# Designing an antibody Fv against a LysR family regulator

The target is a LysR family transcriptional regulator from Actinomycetes.

Target sequence: MDLNLLKGLDALLEHRSVQDAAAQLGLTQPAVSRILARLRTATGDAILVRAGREMVPTGRALELRDEVRDLVARAESVLAPRRRPRSCDVVARVHRPLPRRVPVGGRADPRTDGG

Starting Fv, numbered sequentially along each chain: VH: QVQLQQSGSEMARPGASVKLPCKASGDTFDYYGYHWVKQRHGHGPEWIGNIFLYKGMTNYAEKFKNKVTLTVDRSSRTVYMHLSRLTSEDSAVYYCTRDPEDDDTFYWGQGTSLTVSS VL: DILMTQTPLSLPVSLGDQASISCRSSQNLLRYSGNNYLEWYLQRPGQSPKLLIYKASNRASGVPDRFSGSGSGTDFTLKISRVEAEDLGIYYCFQARFGLFTFGGGTKLEIK

Computed backbone of the complex, before any changes:
């Protein structure tokens, strides 16, 4: 499962709509439908079922949403710039080696997170 | 092509129960909701509720929660609406409808005319 | 809960007249994508509802171009540019957003 599937899952669960998720992601509806099909195969779950002009998430899908948001946050944390230790203070007890988000430049997002 | 087959007419006495079928053909059956709509003569349509064939999940409009039970028989590809404790106010046409694909249209059965009389 | 209010309740016309039917929703039907999920149906006596307009302004397959839908958010209009005998019946606006179906009260299009 790649990061694009995780972003697709989050948008699908936020909007409960292939069409609205496609608009948010800047993708076509067929592309988002393929993402949903791949999510169904990967999880063995329907993820969303149709209710009129909207879709309703399964209980499994709602559990996955929380896990996915945590995974995406952790992945972004890994890519963030690392704090440089101070010479005396770094003795592991208080220093966080965890990186901040990637800088704003080409891909960097300093201050906002999907979610 | 999806088609929804309903019985044409049903008769029942007050206090009885009835089970109205909606048979789907040409449908994969798994991820679409099936809705029921009541229309009394001279009145507008009313949504009763739906059933998702995926795991048999159901939702009901509040006024129908104690009147209606929706079930499915996957082997016959048939959705059922059970109406209990019938009164003359249950006399109506009952439509089943299936959710469309995105940007497609709803599929409608022809309706079942239920008459509840002594 | 969503209320759908149609006006007028009865619309007498002569054949060839223009007709205009209004629908107001108590909830905003505009989606993030820019679509308004409002539909118009025609019901002739003894028949199931027939879809005329979906997403507020799109004609369903086989619907003549004398039918047009407009509006956004909470206020919507169905127009018939030249009423024909086959257009007589009851018109309903309809929404299927928010996990439930809601119909308007109906507008009967009938001959004067």
């Amino acid at each position: 499962m790649d990061l694009n599937l995780l972003k697709g899952l989050d948008a699908l669960l936020e909007h409960r709509s292939v069409q609205d998720a496609a608009a948010q992601l800047g993708l076509t509806q067929p592309a988002v439908s393929r993402i949903l099909a791949r999510l169904r195969t990967a999880t063995g779950d329907a993820i969303l079922v149709r209710a009129g002009r909207e879709m309703v998430p399964t209980g499994r899908a709602l559990e996955l949403r929380d896990e996915v948001r945590d995974l995406v946050a952790r992945a972004e944390s890994v890519l963030a710039p690392r704090r440089r230790p101070r010479s005396c203070d770094v003795v592991a007890r208080v220093h966080r080696p965890l990186p901040r988000r990637v800088p704003v430049g080409g891909r960097a997002d300093p201050r906002t997170d999907g979610g | 092509q999806v088609q929804l087959q309903q019985s044409g007419s049903e008769m029942a006495r007050p206090g009885a129960s009835v089970k109205l079928p909606c048979k789907a053909s040409g449908d994969t059956f798994d991820y679409y909701g099936y809705h029921w709509v009541k229309q009394r003569h001279g009145h507008g349509p009313e949504w009763i509720g739906n059933i998702f064939l995926y795991k048999g999940m159901t939702n009901y409009a509040e006024k129908f929660k104690n009147k209606v039970t929706l079930t499915v028989d996957r082997s016959s590809r048939t959705v059922y609406m059970h109406l209990s404790r019938l009164t003359s106010e249950d006399s109506a046409v009952y439509y089943c409808t299936r959710d469309p694909e995105d940007d497609d249209t709803f599929y409608w059965g022809q309706g079942t005319s239920l008459t509840v009389s002594s | 809960d969503i209320l759908m209010t149609q006006t007028p309740l009865s619309l007498p016309v002569s054949l060839g007249d223009q007709a205009s039917i209004s629908c107001r929703s108590s909830q905003n039907l505009l989606r993030y994508s820019g679509n308004n999920y409002l539909e118009w149906y025609l019901q002739r006596p003894g028949q199931s509802p027939k879809l005329l307009i979906y997403k507020a302004s799109n004609r369903a397959s086989g619907v003549p171009d004398r039918f047009s839908g407009s509006g956004s958010g909470t206020d919507f209009t169905l127009k018939i540019s030249r009423v024909e005998a086959e257009d007589l019946g009851i018109y309903y606006c309809f929404q299927a957003r928010f996990g439930l179906f809601t119909f308007g009260g109906g507008t009967k299009l009938e001959i004067k």

All structures and binding effects here are model predictions, and experiments might show something different.

## CDR-H3 and target Arg50

Round 1 makes heavy-chain p.Asp99Leu + p.Pro100Gln + p.Asp104Tyr and light-chain p.Lys55Gln. It ranks about level with the starting design, which remains the reference. Leu99 loses aspartate's hydrogen bond to the target Gly52 backbone, Gln100 loses the backbone bond to target Arg50, and the shifted pose drops heavy-chain Asp102's salt bridge to Arg50. Gains may offset this: Tyr104 rests against target Arg53, and Gln55 hydrogen-bonds to target Gln19.

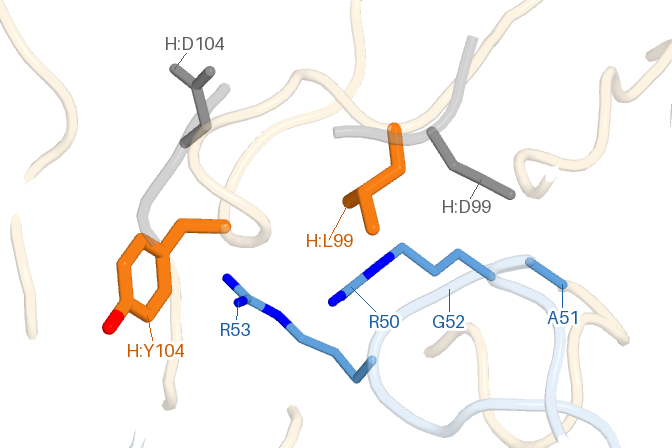
Heavy-chain p.Asp99Leu + p.Asp104Tyr beside target Arg50 to Arg53, with old side chains gray, new ones orange and target residues blue. These views use one predicted model apiece and draw its polar contacts as dashes; the text goes by what most predictions agree on, which may be fewer bonds.

Round 2, heavy-chain p.Asp99Asn + p.Asp102Gln + p.Asp103His, ranks lower. Acidic side chains disappear near an arginine-rich stretch of the target, including Asp102's salt bridge to Arg50. Lost charge complementarity may matter, but the variant has no reliable placement from which to read new contacts.

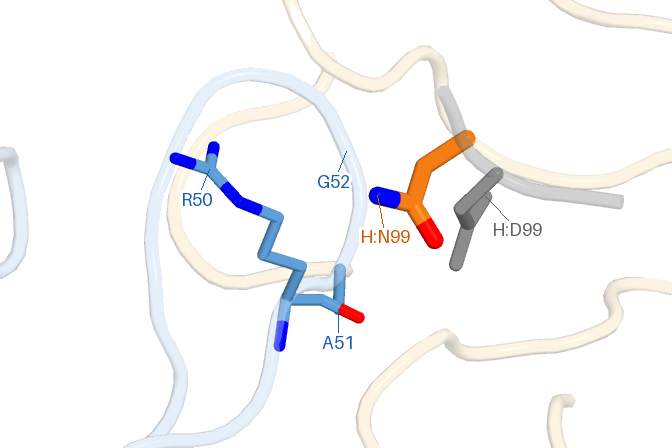
Heavy-chain p.Asp99Asn beside target Arg50, Ala51 and Gly52.

With heavy-chain p.Tyr31Asn + p.Asp102Glu and light-chain p.Ala96Ser in round 3, the modelled interface deteriorates. In the reference, Tyr31 lies against target Arg40 and Ala46, and Ala96 against target Gly52. Glu102 keeps its charge, so the missing aromatic ring is a plausible cause, though the pose is too uncertain to tell.

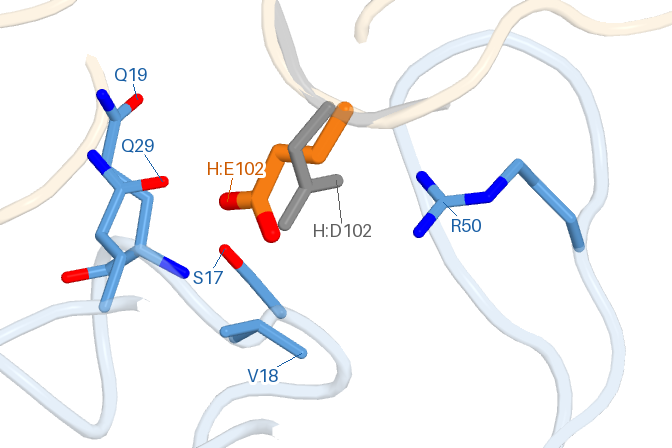
Heavy-chain p.Asp102Glu, overlaid on the reference pose near target Gln19, Gln29 and Arg50.

## The heavy chain along the Val49–Ala51 strand

Round 4 combines heavy-chain p.Phe52Asp + p.Tyr54Ile + p.Pro100Asn with light-chain p.Phe98Thr and is disfavored by the calculation. Phe52 ordinarily covers target Val49 to Ala51, while Tyr54 hydrogen-bonds to target Asp45 and the Ala46 backbone. Aspartate probably suits that largely nonpolar patch poorly, and isoleucine cannot supply those bonds. No dependable pose emerges.

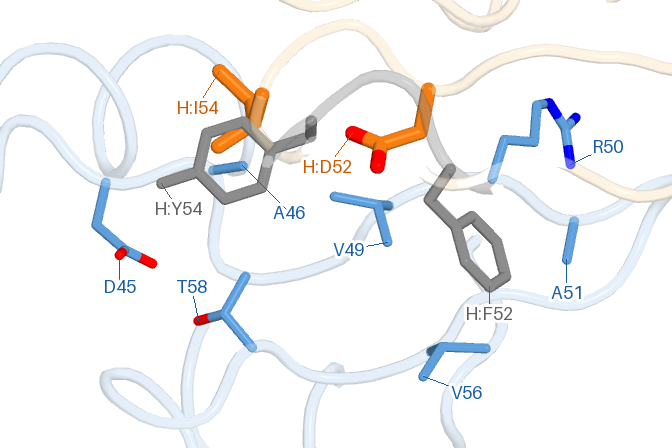
Heavy-chain p.Phe52Asp + p.Tyr54Ile near target Asp45, Ala46, Val49 and Ala51.

In round 5, heavy-chain p.Phe52Leu + p.Glu101Tyr and light-chain p.Arg31Gln give a poorer predicted binder. Leucine gives up the flat ring over the strand, and glutamine cannot reproduce Arg31's salt bridge to target Asp20. With the binding position unresolved, either could be responsible.

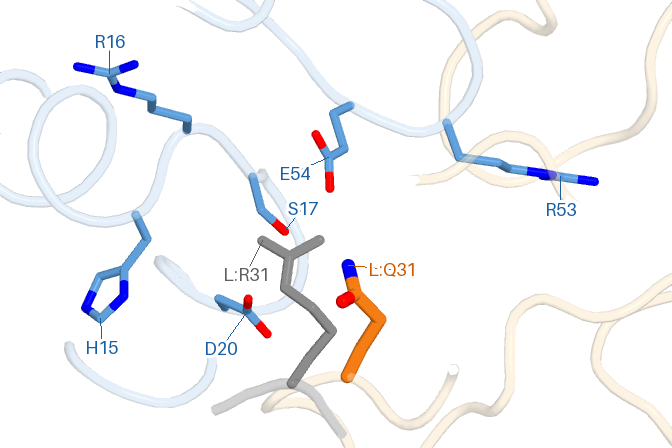
Light-chain p.Arg31Gln near target His15, Asp20 and Glu54.

Round 6 brings heavy-chain p.Tyr31Gly + p.Met57Leu + p.Asp102Gly and light-chain p.Phe98Asn, and the modelled interaction gets weaker. The glycines remove the ring beside target Arg40 and the charge facing target Arg50, and may loosen both loops. Met57 and Phe98 only graze the target in the reference, and the variant's contacts are uncertain.

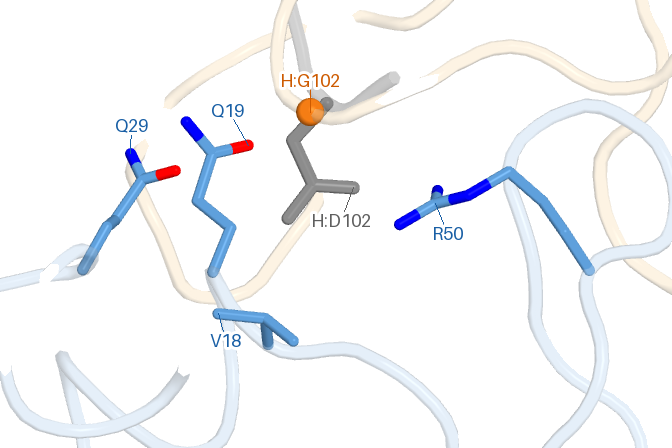
Heavy-chain p.Asp102Gly, overlaid on the reference pose near target Gln19, Gln29 and Arg50.

Round 7, heavy-chain p.Phe52Ser + p.Pro100Tyr + p.Phe106Glu with light-chain p.Phe98Leu, also ranks lower. The rings that cover the strand (Phe52) and target Gly52 and Arg53 (Phe106) give way to polar groups. Reduced packing is a reasonable guess, although the model cannot settle on a complex.

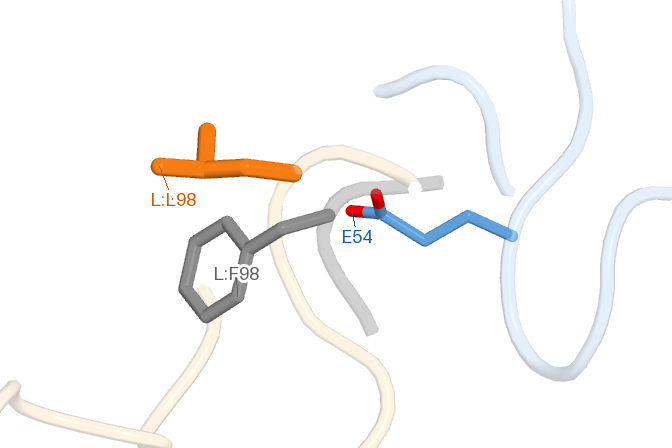
Light-chain p.Phe98Leu, overlaid on the reference pose beside target Glu54.

## The target helices and Ala51

For round 8, light-chain p.Tyr32Ser + p.Glu39Gln + p.Tyr54Ile, the modelled interface deteriorates. Serine is too small to span target His15, Asp20, Ala23 and Gln24 as Tyr32 does, and glutamine lacks the charge that pairs Glu39 with target Arg53. Both are plausible costs, but no trustworthy pose shows what replaces them.

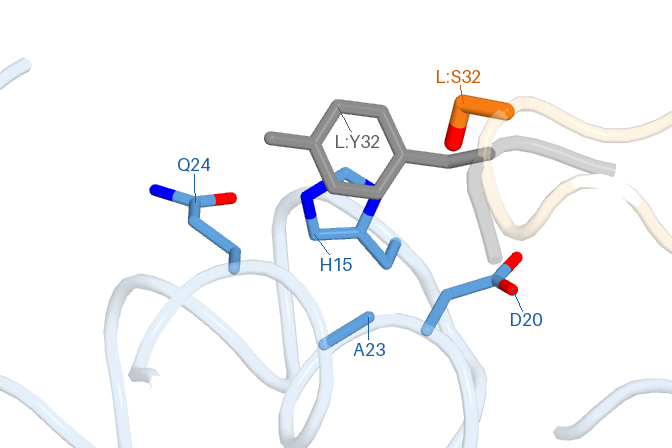
Light-chain p.Tyr32Ser, overlaid on the reference pose beside target His15, Asp20, Ala23 and Gln24.

Round 9 makes heavy-chain p.Asn50Met + p.Phe52His + p.Asp99His and light-chain p.Arg97His. The modelled interface improves, and this becomes the reference. Met50 sits against target Ala51, which asparagine hardly reached. His52 keeps a ring over target Val49 and Ala51, and both it and His99 hydrogen-bond to the target Arg50 backbone. His97, like the arginine, only brushes target Glu54.

The pose shifts, bringing heavy-chain Met57 onto target Val49 and Thr58 while heavy-chain Tyr31 loses contacts. Nonpolar cover plus backbone hydrogen bonding seems to suit this strand, though no single change can take the credit.

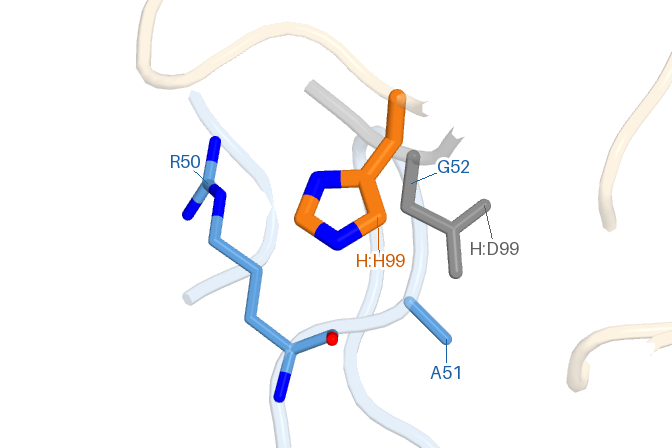
Heavy-chain p.Asp99His beside target Arg50, Ala51 and Gly52, with the old binder overlaid on the new pose.

Round 10 applies heavy-chain p.Met50Asn + p.His52Asn + p.Asp103Glu and light-chain p.Tyr32Ile, giving a much poorer predicted binder. The asparagines offer less surface to target Val49 and Ala51, and isoleucine removes the broad ring against the helices. Weakening both patches may explain the drop, but the new arrangement is unreliable.

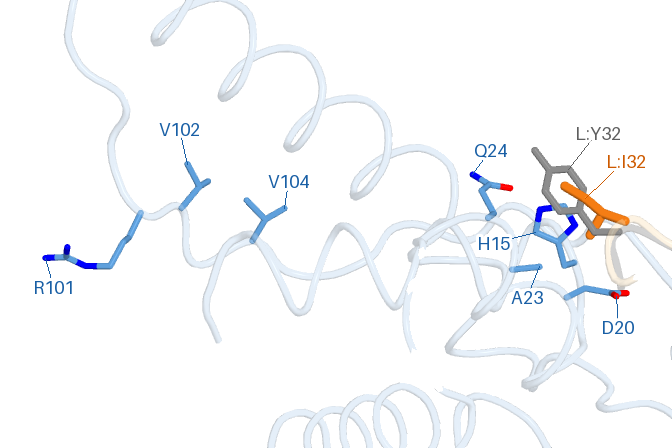
Light-chain p.Tyr32Ile near target His15, Asp20, Ala23 and Gln24.

## Around target Gln19, Arg53 and Glu54

Round 11, heavy-chain p.His99Asp with light-chain p.Asn35His + p.Phe98Asn, is disfavored by the calculation. In the reference, His99 bonds to the target Arg50 backbone, Asn35 to target Gln19, and Phe98's backbone to target Arg16 and Glu54. A bulkier histidine might disturb the Gln19 bond, but there is no firm pose to check.

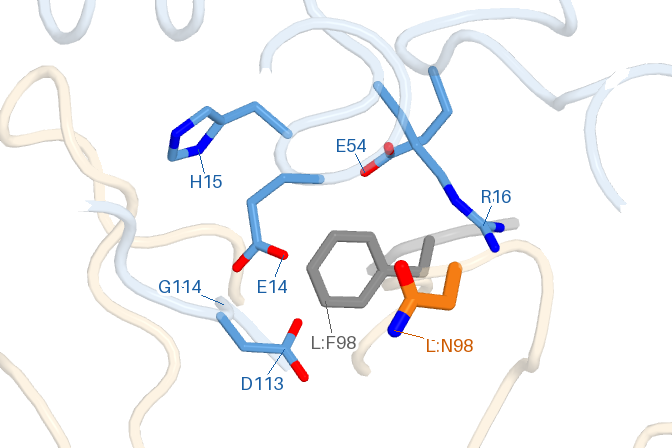
Light-chain p.Phe98Asn near target His15, Arg16 and Glu54.

With heavy-chain p.Met57Leu and light-chain p.Tyr37Phe + p.Gly99Ser in round 12, the modelled interaction gets much weaker. Phenylalanine lacks the hydroxyl through which Tyr37 bonds to the backbone of target Asp113 and Gly114. Branched leucine may not reach target Val49 and Thr58 as methionine does. The variant's placement stays in doubt.

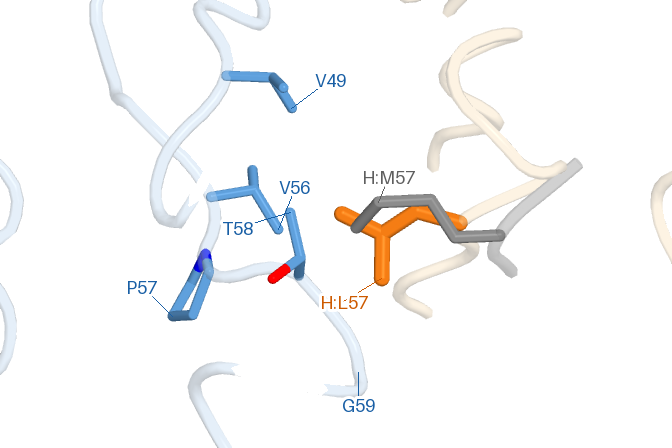
Heavy-chain p.Met57Leu near target Val49 and Thr58.

Round 13, light-chain p.Asn35Pro + p.Glu39Phe + p.Tyr54Thr, ranks far lower. Proline has no side-chain amide to offer target Gln19, and phenylalanine cannot replace Glu39's salt bridge to target Arg53. These losses probably matter more than Tyr54's glancing contact, though the model finds no convincing complex.

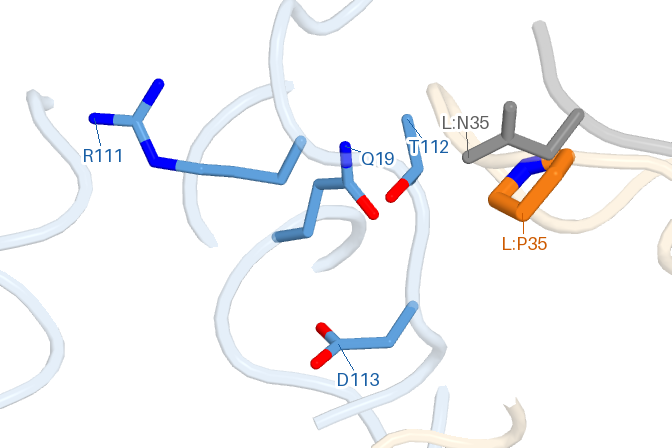
Light-chain p.Asn35Pro, overlaid on the reference pose near target Gln19 and Asp113.

Round 14 combines heavy-chain p.Phe29Asp + p.His99Asp with light-chain p.Phe98Asn. It is a far better predicted binder and becomes the reference. Asp99 stays against target Arg50 and Ala51 but bonds to the Gly52 backbone instead of Arg50's. Asn98 keeps the backbone bond to target Glu54. Heavy-chain Tyr31 returns to target Arg40 and Ala46 and also meets Val49, while heavy-chain His52 leaves Ala51.

Position 29 has no lasting target contact before or after. Round 11 shares the other two changes, so Asp29 helps, keeping light-chain Asn35 helps, or both. Asp29 might act indirectly by reshaping the loop that carries Tyr31.

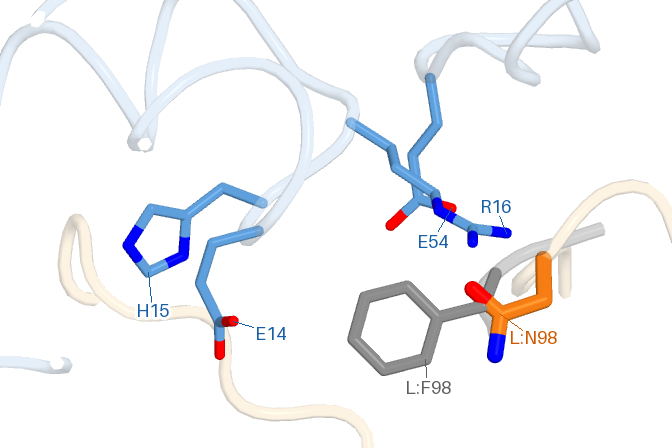
Light-chain p.Phe98Asn beside target His15, Arg16 and Glu54.

## CDR-H2 and its neighboring loops

In round 15, heavy-chain p.Met50Leu + p.Tyr54Phe + p.Asp103Glu, the modelled interface deteriorates. Leu50 still meets target Ala51, and Glu103 stays as peripheral as aspartate. Phe54, however, loses the hydrogen bonds to target Asp45 and the Ala46 backbone, along with the Val49 contact. The missing hydroxyl is the likeliest explanation.

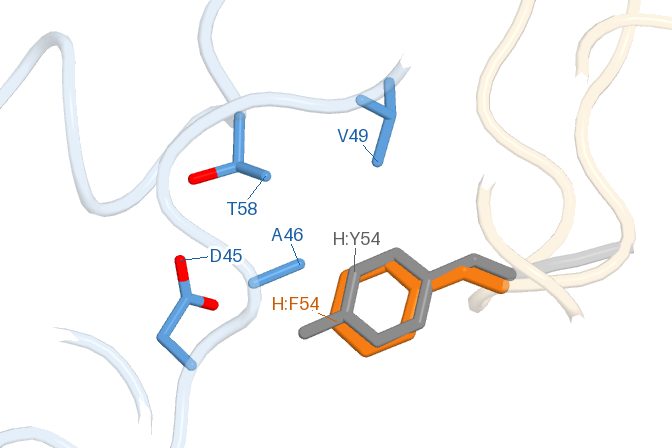
Heavy-chain p.Tyr54Phe beside target Asp45, Ala46, Val49 and Thr58.

Round 16, heavy-chain p.Tyr34Val + p.Met50Asn with light-chain p.His97Arg, is strongly disfavored by the calculation. Asn50 loses methionine's hold on target Ala51, and heavy-chain Pro100 leaves target Gly52. Positions 34 and 97 make little or no target contact either way. The result fits a need for a nonpolar residue at 50, though Tyr34 may also support the surrounding loops.

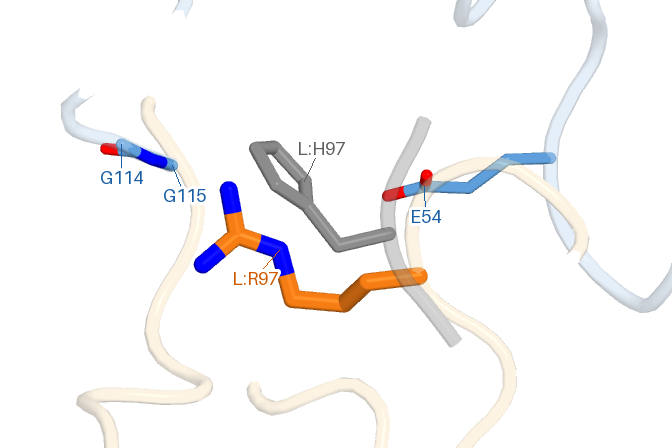
Light-chain p.His97Arg near target Glu54, Gly114 and Gly115.

Round 17 makes heavy-chain p.Tyr32Leu + p.Met57Leu and light-chain p.Tyr37Asp + p.His97Lys, and ranks far lower. Leu32 still touches target Arg50, and Lys97 remains marginal. But Leu57 loses target Val49 and Thr58, and Asp37 loses target Glu54, perhaps through charge repulsion. Despite some new contacts, the shifted pose also breaks the salt bridges from heavy-chain Lys55 to target Asp45 and from light-chain Arg31 to Glu54.

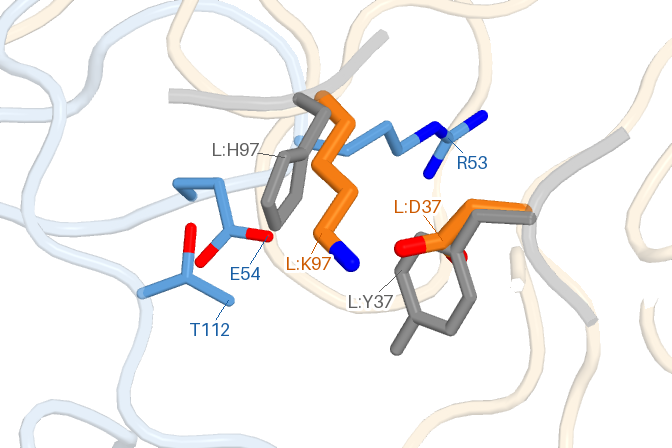
Light-chain p.Tyr37Asp + p.His97Lys near target Arg53 and Glu54, with the old binder overlaid on the new pose.

## What this target wants from a binder

The round 14 design is the best overall and ranks far above the start, with moderate confidence in its predicted interface. It carries heavy-chain p.Phe29Asp + p.Asn50Met + p.Phe52His and light-chain p.Arg97His + p.Phe98Asn.

Final sequence: VH: QVQLQQSGSEMARPGASVKLPCKASGDTDDYYGYHWVKQRHGHGPEWIGMIHLYKGMTNYAEKFKNKVTLTVDRSSRTVYMHLSRLTSEDSAVYYCTRDPEDDDTFYWGQGTSLTVSS VL: DILMTQTPLSLPVSLGDQASISCRSSQNLLRYSGNNYLEWYLQRPGQSPKLLIYKASNRASGVPDRFSGSGSGTDFTLKISRVEAEDLGIYYCFQAHNGLFTFGGGTKLEIK

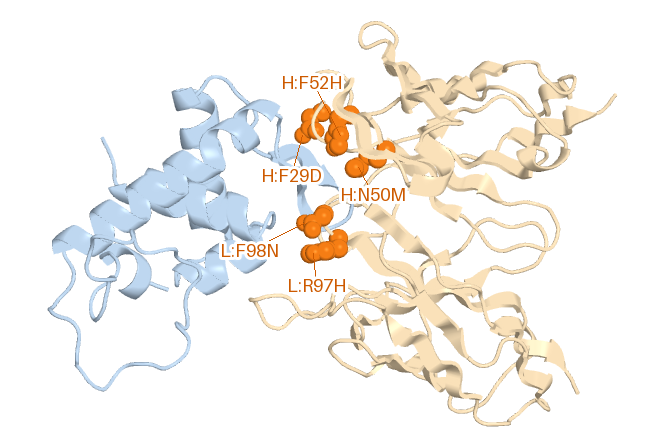
The final complex, with the target pale blue, the binder pale orange and side chains that differ from the start as orange spheres.

Because changes came in groups, each positional preference is an inference. On the heavy chain, the predictions favor covering the target's Val49–Ala51 strand with a nonpolar side chain at 50, a ring such as histidine at 52 and methionine at 57. They also favor Tyr31 against target Arg40 and Ala46, and Tyr54's hydroxyl and Lys55's charge toward target Asp45. Position 99 accommodates aspartate or histidine, each bonding to the target backbone.

On the light chain, they favor Tyr32 across the target helices, small polar Ser33 and Asn35 at target Asp20 and Gln19, acidic Glu39 opposite target Arg53, and Tyr37 and basic Arg31 beside target Glu54.

The calculations argue against shrinking the contacting rings, stripping hydroxyls from hydrogen-bonding tyrosines, shortening heavy-chain Met57 to leucine, or removing the charge that faces target Arg53.